# Side-chain replacements in a minibinder against shikimate kinase

The starting design was a 63-residue helical minibinder that lay against shikimate kinase from Brotocaccenecus cirricatena, using its second helix, its third helix and the loop between them. All structures and changes in binding described here came from computation on predicted interfaces, and none was measured.

Target sequence: MRNLIFVGLPGSGKSTVGRLCAKALNLPFVDADKFLEQREGRSVADIFASSGEGYFRDLESRVLAELCRREGIVLATGGGAVLRRENRRLLRDGGLVIFLDRSPWAIRRTLRRQGRPLLTDDDAIFRLARQRRDLYRAAAHHSVNKSTARQAAEEAVRLWREEQT

Starting design: MKVTPESFAKMSKAERQKVIDYLKAEAKEYAERVKKRAKESGDEDRFVISAEDLFDLLLASLQ

Predicted starting complex, target first:
């Protein structure tokens, strides 16, 4: 039974869509960043602050390697999981990878409606999109762009079931 | 507090930690606000930004 793996920008709905898919498929849901935090005993923020980005990225790669060896899970990845080529390979070999290709315009609209944090600027999501979109595409077998998390989950489930038959 | 990518790069390790701690608290408060608004609107299936993804976005805002 293949894993179902989600990649995408912050705000693309990886965890929300992933939880919906896990429920619909009756599969365990795993969030890679939360798994990493539990193993390390520190939050992502604390790891960056005390040990640096390079250390965090090494942990992320180890966690992805472990999780991708499992079978029949729904996996949500951190927004930066695709930065390393080795991680993109682990993901593609580890399951069916769905890029939640939510536009940065739609994500910014969501941030504005929900009360954007004071320290973020309105264009940060566009900078991330410019830096990462081709990497998400390279990691993914399919791209999904739907108006709601429910619609995105329905399409992801359909694609996953087609792969199983 | 006004932090820019240039000022952040010049900070000592201790000063950077204070900024990161502040961003962590802000991200947590934002995630709670988003969750509360989703419950109040009855649209809990909306796209929600996780605390971890929000932290990624906040760091990108410093670059």
């Amino acid at each position: 039974m293949r894993n179902l793996i989600f990649v995408g920008l912050p705000g693309s709905g990886k965890s929300t869509v992933g939880r919906l898919c896990a429920k619909a498929l009756n599969l365990p849901f795993v969030d890679a960043d939360k798994f990493l935090e539990q193993r390390e005993g520190r939050s992502v923020a604390d790891i960056f602050a005390s040990s640096g980005e390079g250390y965090f990225r090494d942990l992320e790669s180890r966690v992805l390697a472990e999780l991708c060896r499992r079978e029949g899970i729904v996996l949500a990845t951190g927004g930066g999981a695709v930065l390393r080529r080795e991680n993109r390979r682990l993901l593609r070999d580890g399951g069916l990878v769905i890029f939640l290709d939510r536009s940065p315009w739609a994500i910014r609209r969501t941030l504005r409606r929900q009360g954007r944090p004071l320290l973020t600027d309105d264009d940060a999501i566009f900078r991330l999109a410019r830096q990462r979109r081709d990497l998400y595409r390279a990691a993914a077998h399919h791209s999904v762009n739907k108006s709601t998390a429910r619609q995105a989950a329905e399409e992801a489930v359909r694609l996953w079931r087609e792969e199983q038959t | 507090m006004k932090v820019t990518p240039e000022s952040f790069a010049k900070m000592s390790k201790a000063e950077r930690q204070k900024v990161i701690d502040y961003l962590k608290a802000e991200a947590k408060e934002y995630a709670e606000r988003v969750k509360k608004r989703a419950k109040e609107s009855g649209d809990e299936d909306r796209f929600v930004i996780s605390a971890e993804d929000l932290f990624d976005l906040l760091l990108a805002s410093l670059q």

Helix 2 ran from target Ala45 and Asp46 to the target loop around Gln114 and Pro117. The binder's connecting loop set Phe47 and Ile49 beside the target's glycine-rich loop at Gly11 to Gly13. Helix 3 mixed hydrophobic contacts with salt bridges from Glu52, Asp53 and Asp56.

Each round altered the best design so far, called the template, and its replacements were carried forward only if they improved on it.

## Round 1: Asp53Tyr

Binder Asp53, which rested on target Pro10 and formed a salt bridge with Lys14, became tyrosine. The variant was predicted to bind more weakly. It could not be placed reliably on the target, so its contacts were unknown, but lost charge pairing and added bulk were both plausible causes.

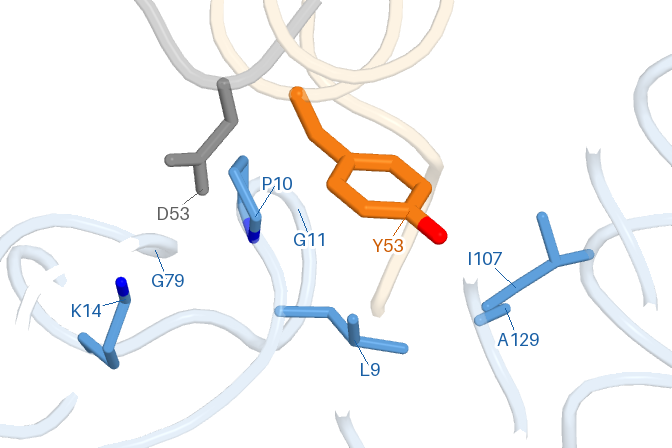
Asp53Tyr, with the old side chain in gray, the new one in orange, and target residues including Pro10, Lys14 and Gly79 in blue. Dashes in these pictures mark polar contacts in a single prediction; the text counts only contacts that most of the models share.

## Round 2: Gln17Lys

In helix 2, lysine replaced Gln17, which only grazed target Ala49 and Ser50. Predicted binding was essentially unchanged. The lysine settled against Ala49 but found no acidic partner, and a contact at the rim probably counted for little.

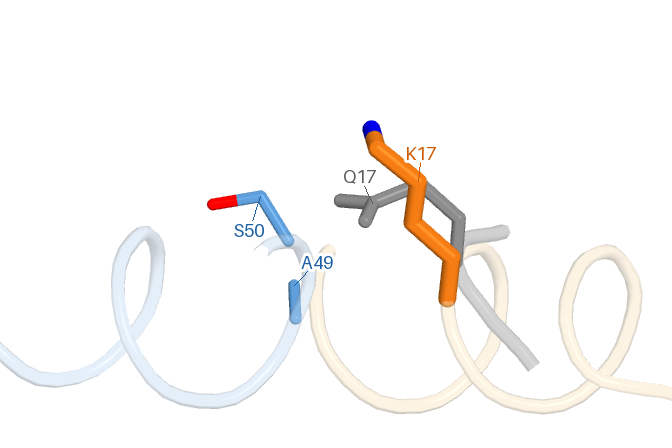
Gln17Lys beside target Ala49 and Ser50.

## Round 3: Lys13Leu, Arg46Thr, Val48Asn and Asp53Ile

Binder Lys13 had no lasting target contact, Arg46 lay near the similarly charged target Arg113, Val48 brushed target Thr16, and Asp53 paired with target Lys14. Replacing all four gave a poorer predicted binder whose position was uncertain. No single replacement could be blamed, although the loss of the aspartate echoed round 1.

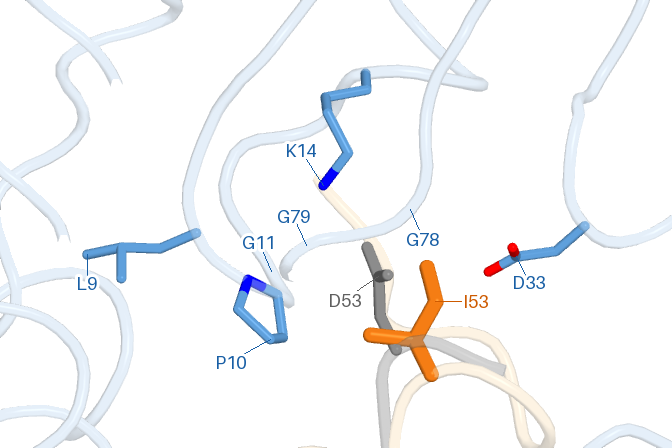
Asp53Ile among target Pro10, Lys14, Asp33 and Gly79.

## Round 4: Val34Ser

Val34 of helix 2, which leaned on target Gln114, became serine. The replacement was computed to be neutral. Serine hydrogen-bonded to the same glutamine, while binder Leu54 and Leu58 lost contact with target Pro117 and Leu119. Polar gains may have balanced hydrophobic losses.

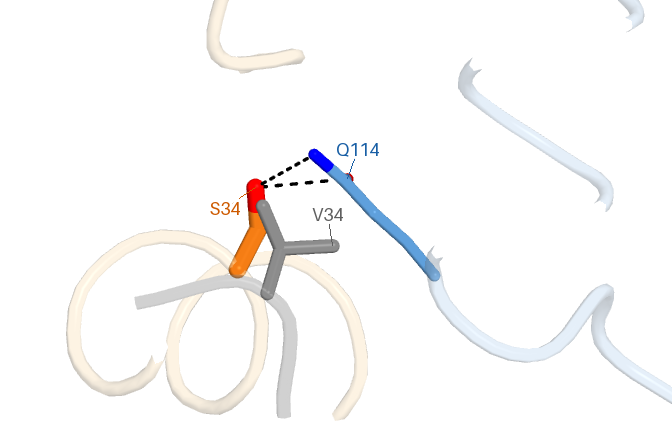
Val34Ser next to target Gln114.

## Round 5: Phe47Tyr

Tyrosine replaced loop residue Phe47, whose ring sat among target Ser12, Gly13, Arg102, Thr148 and Ala149. Predicted binding stayed about level. Tyrosine kept those neighbors and added hydrogen bonds to the backbone of target Lys146 and Thr148. A hydroxyl must shed water to make such bonds, which may have cancelled their benefit.

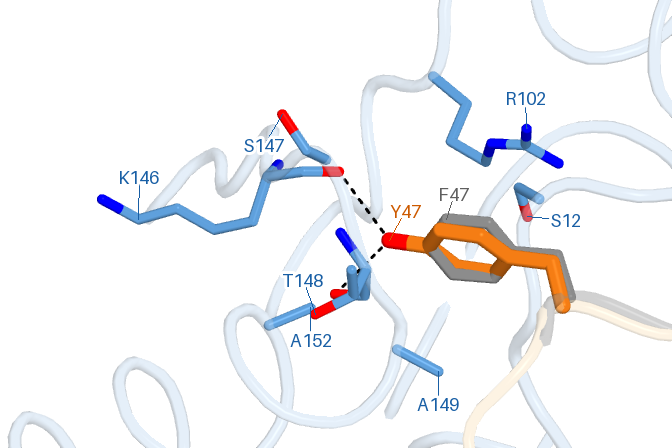
Phe47Tyr with target Ser12, Arg102, Lys146 and Thr148.

## Round 6: Tyr30His, Phe47Asp, Phe55Tyr and Leu57Ile

Binder Tyr30 touched target Gln114 and Pro117, and Phe47 filled the site beside target Arg102. In helix 3, Phe55 covered target Ala45 and Phe48, while Leu57 met target Leu111, Ala124 and Ile125. Together the four replacements made little difference to predicted binding.

His30 lost Pro117, and Asp47 exchanged most of the ring's contacts for a salt bridge with Arg102. Tyr55 kept the same partners, and Ile57 stayed in hydrophobic surroundings. Gains and losses may have offset one another, so none was shown to be neutral alone.

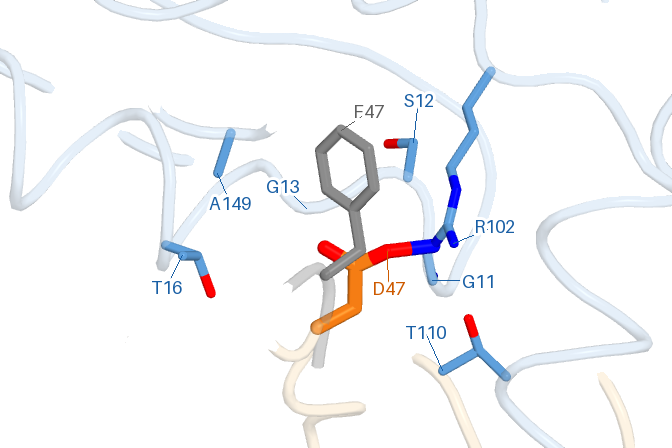
Phe47Asp near target Ser12, Arg102 and Thr110.

## Round 7: Ala60Ser

Near the end of helix 3, serine replaced Ala60, which touched target Leu128. The variant was neither a better nor a poorer predicted binder. Its placement was uncertain, leaving no contacts to interpret, and the starting design remained the template.

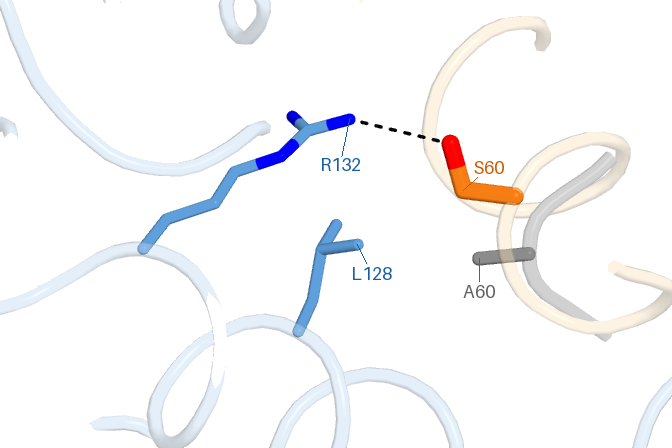
Ala60Ser beside target Leu128 and Arg132.

## Round 8: Gln17Lys, Val48Met, Glu52Val and Ala60Tyr

Binder Gln17 and Val48 made only glancing contacts, and Ala60 touched target Leu128. Binder Glu52 paired with target Lys34 but also lay against the acidic Asp33 and near Glu37. With all four replaced, the design was predicted to bind far more tightly and became the template.

Tyr60 spread across target Ala124, Arg127, Leu128 and Gln131, hydrogen-bonding to the last. Val52 met target Asp33 and Val44, whereas Lys17 and Met48 remained in light contact. Wider coverage of the target helix and relief of repulsion between acids were both plausible contributors. Only Gln17Lys had been tested alone, without effect, so the credit could not be divided.

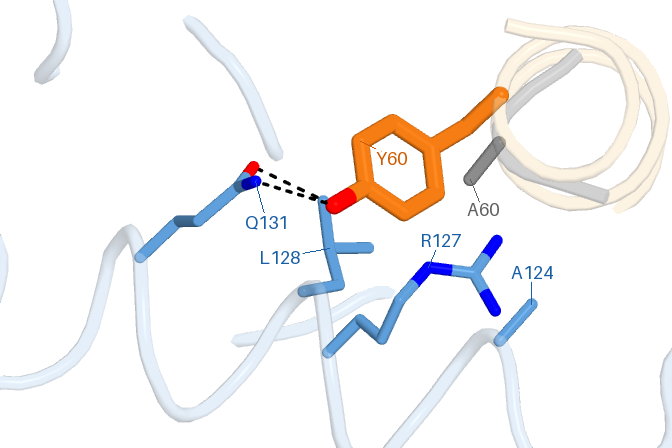
Ala60Tyr against target Ala124, Arg127, Leu128 and Gln131.

## Round 9: Tyr22Leu, Asp53Ser, Leu59Val and Tyr60Trp

In the new template, Tyr22 skimmed target Leu118, Asp53 paired with target Lys14, Leu59 lay on target Phe48, and Tyr60 bonded to target Gln131. The combined replacements were computed to be strongly unfavorable, and no dependable arrangement emerged. Removing Asp53 again accompanied a decline, but the shorter Val59 or the larger, hydroxyl-free Trp60 could also have contributed.

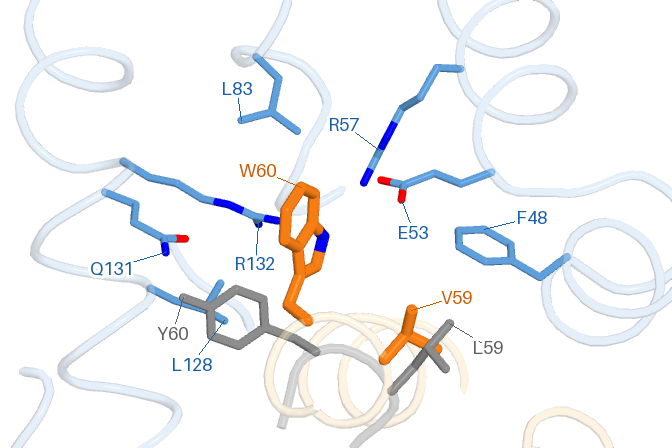
Tyr60Trp and Leu59Val with target Phe48, Leu128, Gln131 and Arg132.

## Round 10: Asp56Leu

Leucine replaced Asp56 of helix 3, which formed a salt bridge with target Arg132. The result was a better predicted binder, and Leu56 was carried forward.

The leucine pressed against target Phe48, joining binder Phe55 and Leu59 around that ring. Elsewhere, binder Tyr30 gained a hydrogen bond to the backbone of target Gly115, and the backbone of binder Arg46 gained one to target Thr16. Extending the hydrophobic cluster was probably worth more than the salt bridge, since a carboxylate is costly to draw out of water.

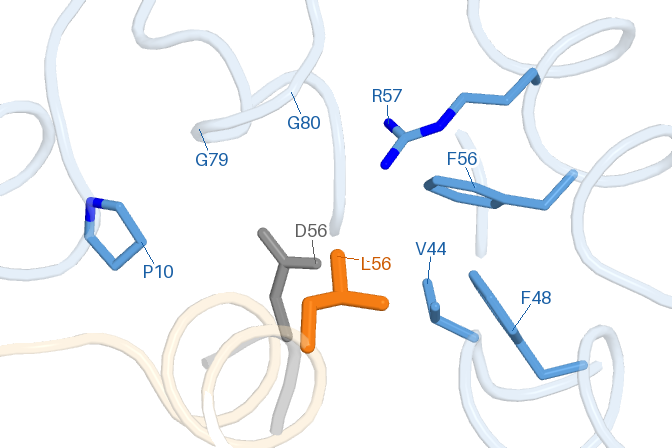
Asp56Leu among target Pro10, Val44, Phe48 and Phe56.

## Round 11: Leu54Tyr

Binder Leu54, which rested against target Pro117, became tyrosine. This design was predicted to bind more weakly. The new ring contacted target Leu111 instead, and binder Tyr30 lost its contacts with target Arg116 and Pro117. The larger side chain seemed to disturb the fit to that loop, despite new hydrogen bonds from binder Tyr60.

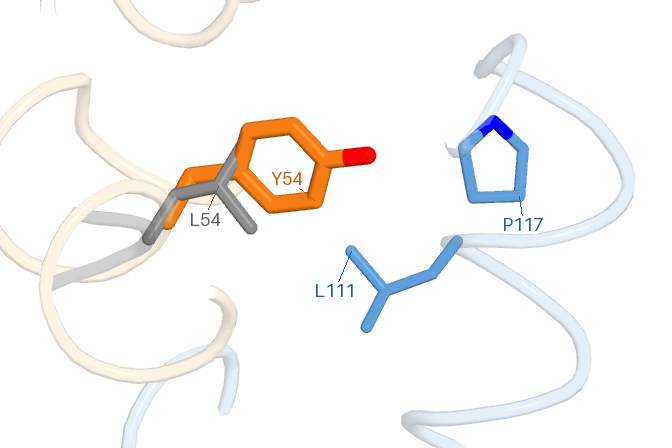
Leu54Tyr with target Leu111 and Pro117.

## Round 12: Met48Ala

Loop residue Met48, lightly in touch with target Gly11, Gly13, Thr16 and Arg19, was shortened to alanine. The replacement was computed to be unfavorable. Alanine no longer reached Arg19, binder Asp45 left target Leu20, and binder Arg46 lost its backbone hydrogen bond to Thr16. Methionine may therefore have helped seat the whole binder loop.

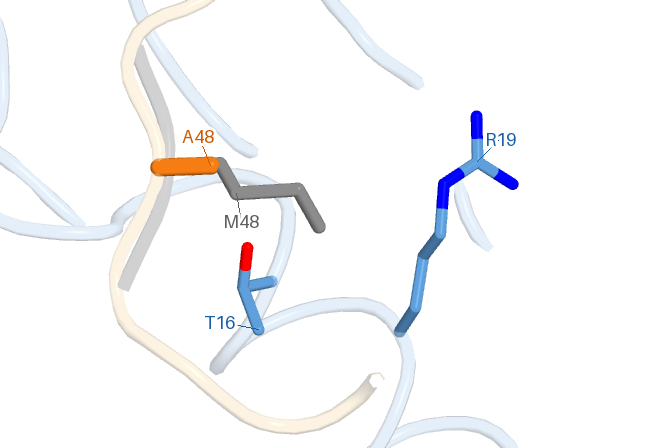
Met48Ala beside target Thr16 and Arg19.

## Round 13: Leu23Phe, Val34Ile, Phe47His and Leu56Ala

Binder Leu23 grazed target Leu119, Val34 met target Gln114, Phe47 occupied the site by target Arg102, and Leu56 covered target Phe48. Changing all four produced a much poorer predicted binder with no trustworthy placement. Shrinking Leu56 and making the ring at position 47 more polar were reasonable suspects, though neither was isolated.

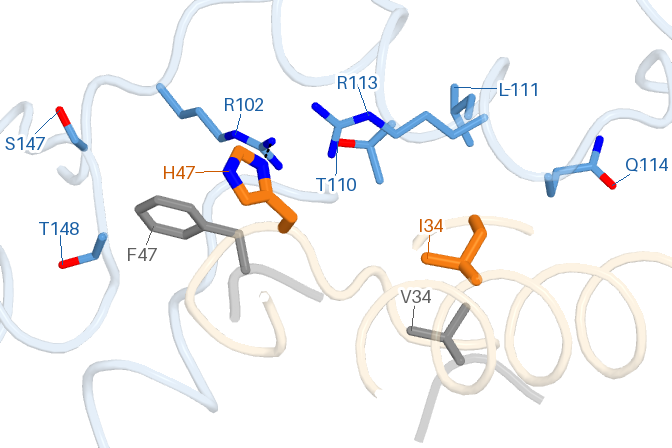
Phe47His and Val34Ile with target Arg102, Gln114 and Thr148.

## Round 14: Tyr30Glu, Leu56Phe, Leu58Gln and Tyr60Ala

Binder Tyr30 lay along target Gln114 to Pro117 and hydrogen-bonded to the backbone of Leu111 and Gly115. In helix 3, Leu56 met target Phe48, Leu58 brushed target Pro117 to Thr120, and Tyr60 covered the helix around target Leu128. The variant was predicted to bind far more weakly.

Glu30 scarcely reached Gln114, and Ala60 gave up target Ala124 and Gln131. Binder Phe56 made broader hydrophobic contact than leucine had, and Gln58 touched target Leu119. These gains apparently could not make up for removing both tyrosines.

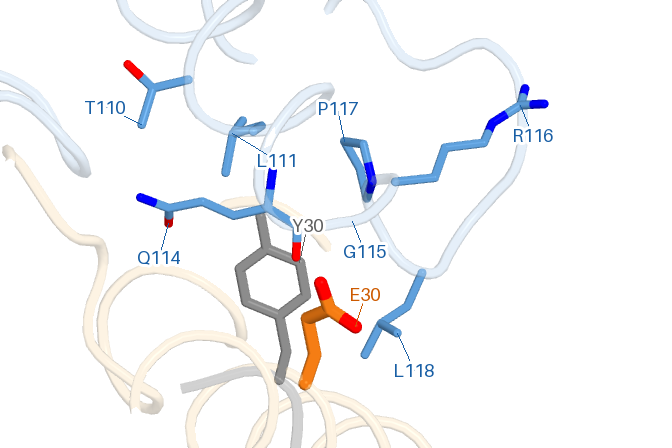
Tyr30Glu facing target Leu111, Gln114, Gly115 and Pro117.

## Round 15: Glu26Arg, Ile49Val, Phe55Ile and Leu58Arg

Binder Glu26 touched target Leu118, and Leu58 skimmed the same loop. Binder Ile49 sat against target Pro10, Gly11 and Leu111, and Phe55 against target Ala45 and Phe48. As a group, the replacements were computed to be highly unfavorable.

Val49 lost Pro10 and Ile55 lost Phe48, while both arginines reached target Leu119 without forming salt bridges. Thinner hydrophobic packing and unpartnered charges may have shared responsibility.

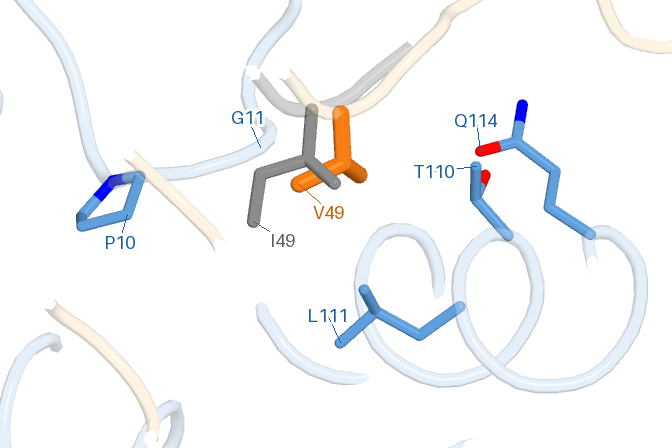
Ile49Val near target Pro10, Gly11 and Leu111.

## Round 16: Arg33Thr

Threonine replaced Arg33 of helix 2, which in this template only just reached target Gly115. Predicted binding hardly moved, and the template was retained. Threonine made no persistent target contact, suggesting that the arginine had contributed little.

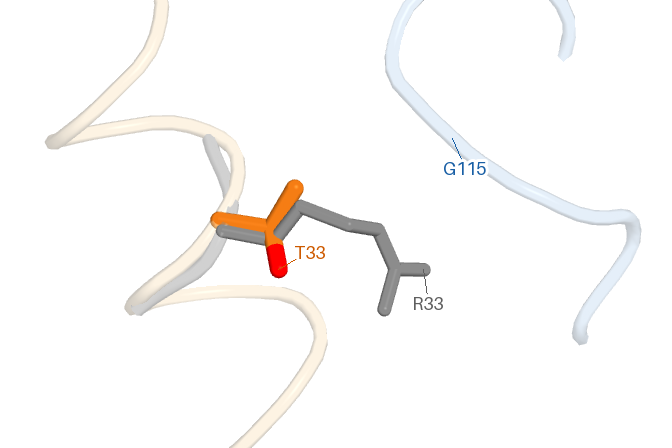
Arg33Thr near target Gly115.

## Round 17: Lys24Gly

Lys24 of helix 2, which lay on target Ala45 and formed a salt bridge with Asp46, became glycine. The design was predicted to bind more tightly and took over as the template.

Glycine kept only faint contact with Ala45, but binder Ile20 now reached target Phe48. Removing the long side chain may have let the helix settle toward the hydrophobic patch. The contacts explained this only in part, since a salt bridge was lost and glycine usually destabilizes helices.

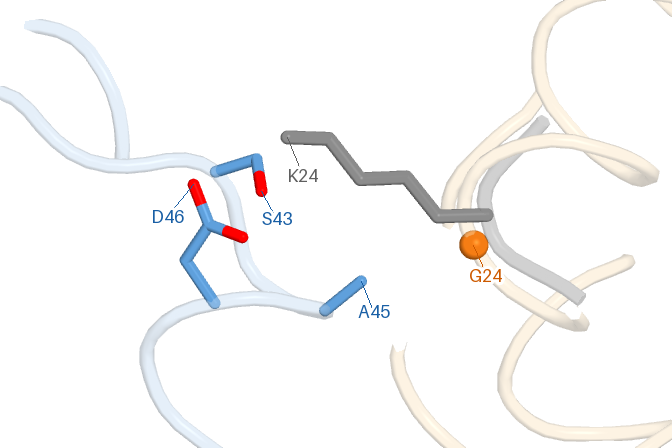
Lys24Gly opposite target Ser43, Ala45 and Asp46.

## Round 18: Glu44Pro

Proline replaced Glu44, a binder loop residue in marginal contact with target Thr16. The change was computed to be roughly neutral and was not kept. Proline stayed clear of the target, and any benefit from a stiffer loop may have been offset by losing the backbone hydrogen bond from binder Arg46 to Thr16.

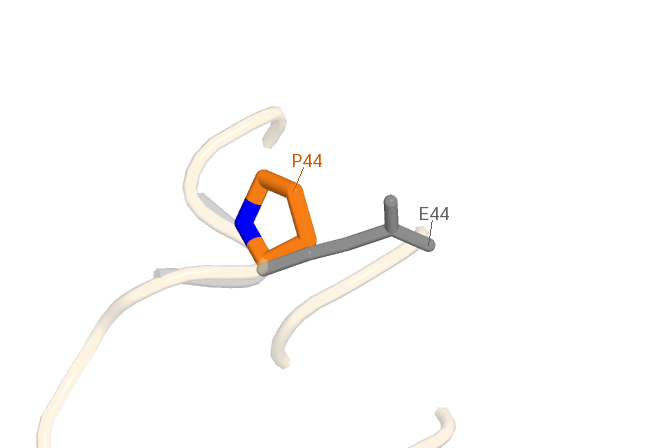
Glu44Pro, with no target residue near enough to be drawn.

## Round 19: Leu57Asp

Leu57 of helix 3, nestled among target Leu119, Ala124, Ile125 and Leu128, became aspartate. This gave a poorer predicted binder. Aspartate formed a salt bridge with target Arg116 but abandoned the hydrophobic contacts. Together with the tolerance of isoleucine in round 6, this suggested that the site preferred a nonpolar side chain.

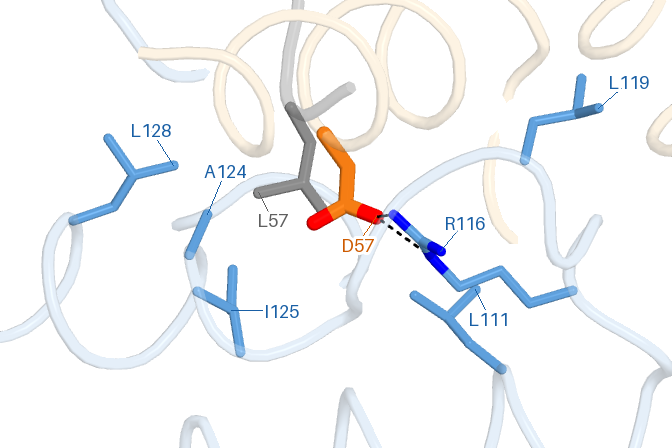
Leu57Asp among target Arg116, Leu119, Ile125 and Leu128.

## The final design and what the predictions favored

The best design was the template from round 17, which was predicted to bind far more tightly than the start. It carried Gln17Lys, Lys24Gly, Val48Met, Glu52Val, Asp56Leu and Ala60Tyr.

Final design: MKVTPESFAKMSKAERKKVIDYLGAEAKEYAERVKKRAKESGDEDRFMISAVDLFLLLLYSLQ

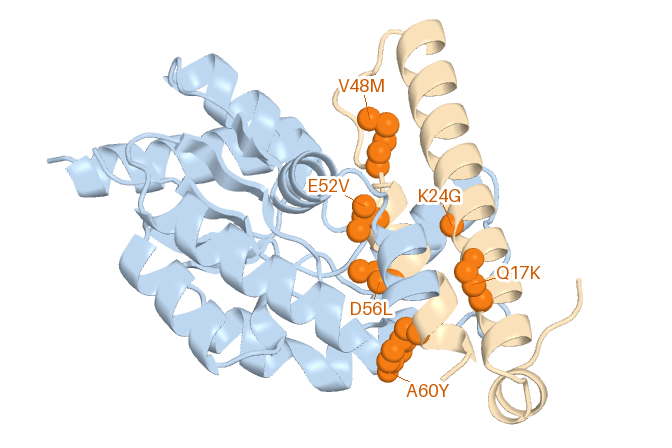
The final complex, with the target in pale blue, the binder in pale orange, and side chains that differ from the start as orange spheres.

The predictions favored a largely hydrophobic face on helix 3. Binder Phe55, Leu56 and Leu59 gathered around target Phe48, joined by Ile20 once position 24 was glycine. Binder Leu57 filled the nonpolar site by target Ile125, and the uncharged Val52 lay beside target Asp33. The charge with the best case for keeping was binder Asp53, paired with target Lys14, because every design lacking it was a poorer predicted binder.

The best designs also had tyrosines at binder positions 30 and 60, each combining broad contact with hydrogen bonding, although the evidence for both came from combined replacements. In the binder loop, methionine was favored over alanine at 48, and Ile49 reached target Pro10 where valine did not. Phenylalanine and tyrosine served about equally at 47.

The predictions argued against tyrosine at binder position 54, an acid at 56 or 57 and, less certainly, smaller side chains around target Phe48. Extra hydrogen bonds or salt bridges were no guarantee of improvement. What they favored was well-fitted nonpolar contact, with the aspartate facing target Lys14 left in place.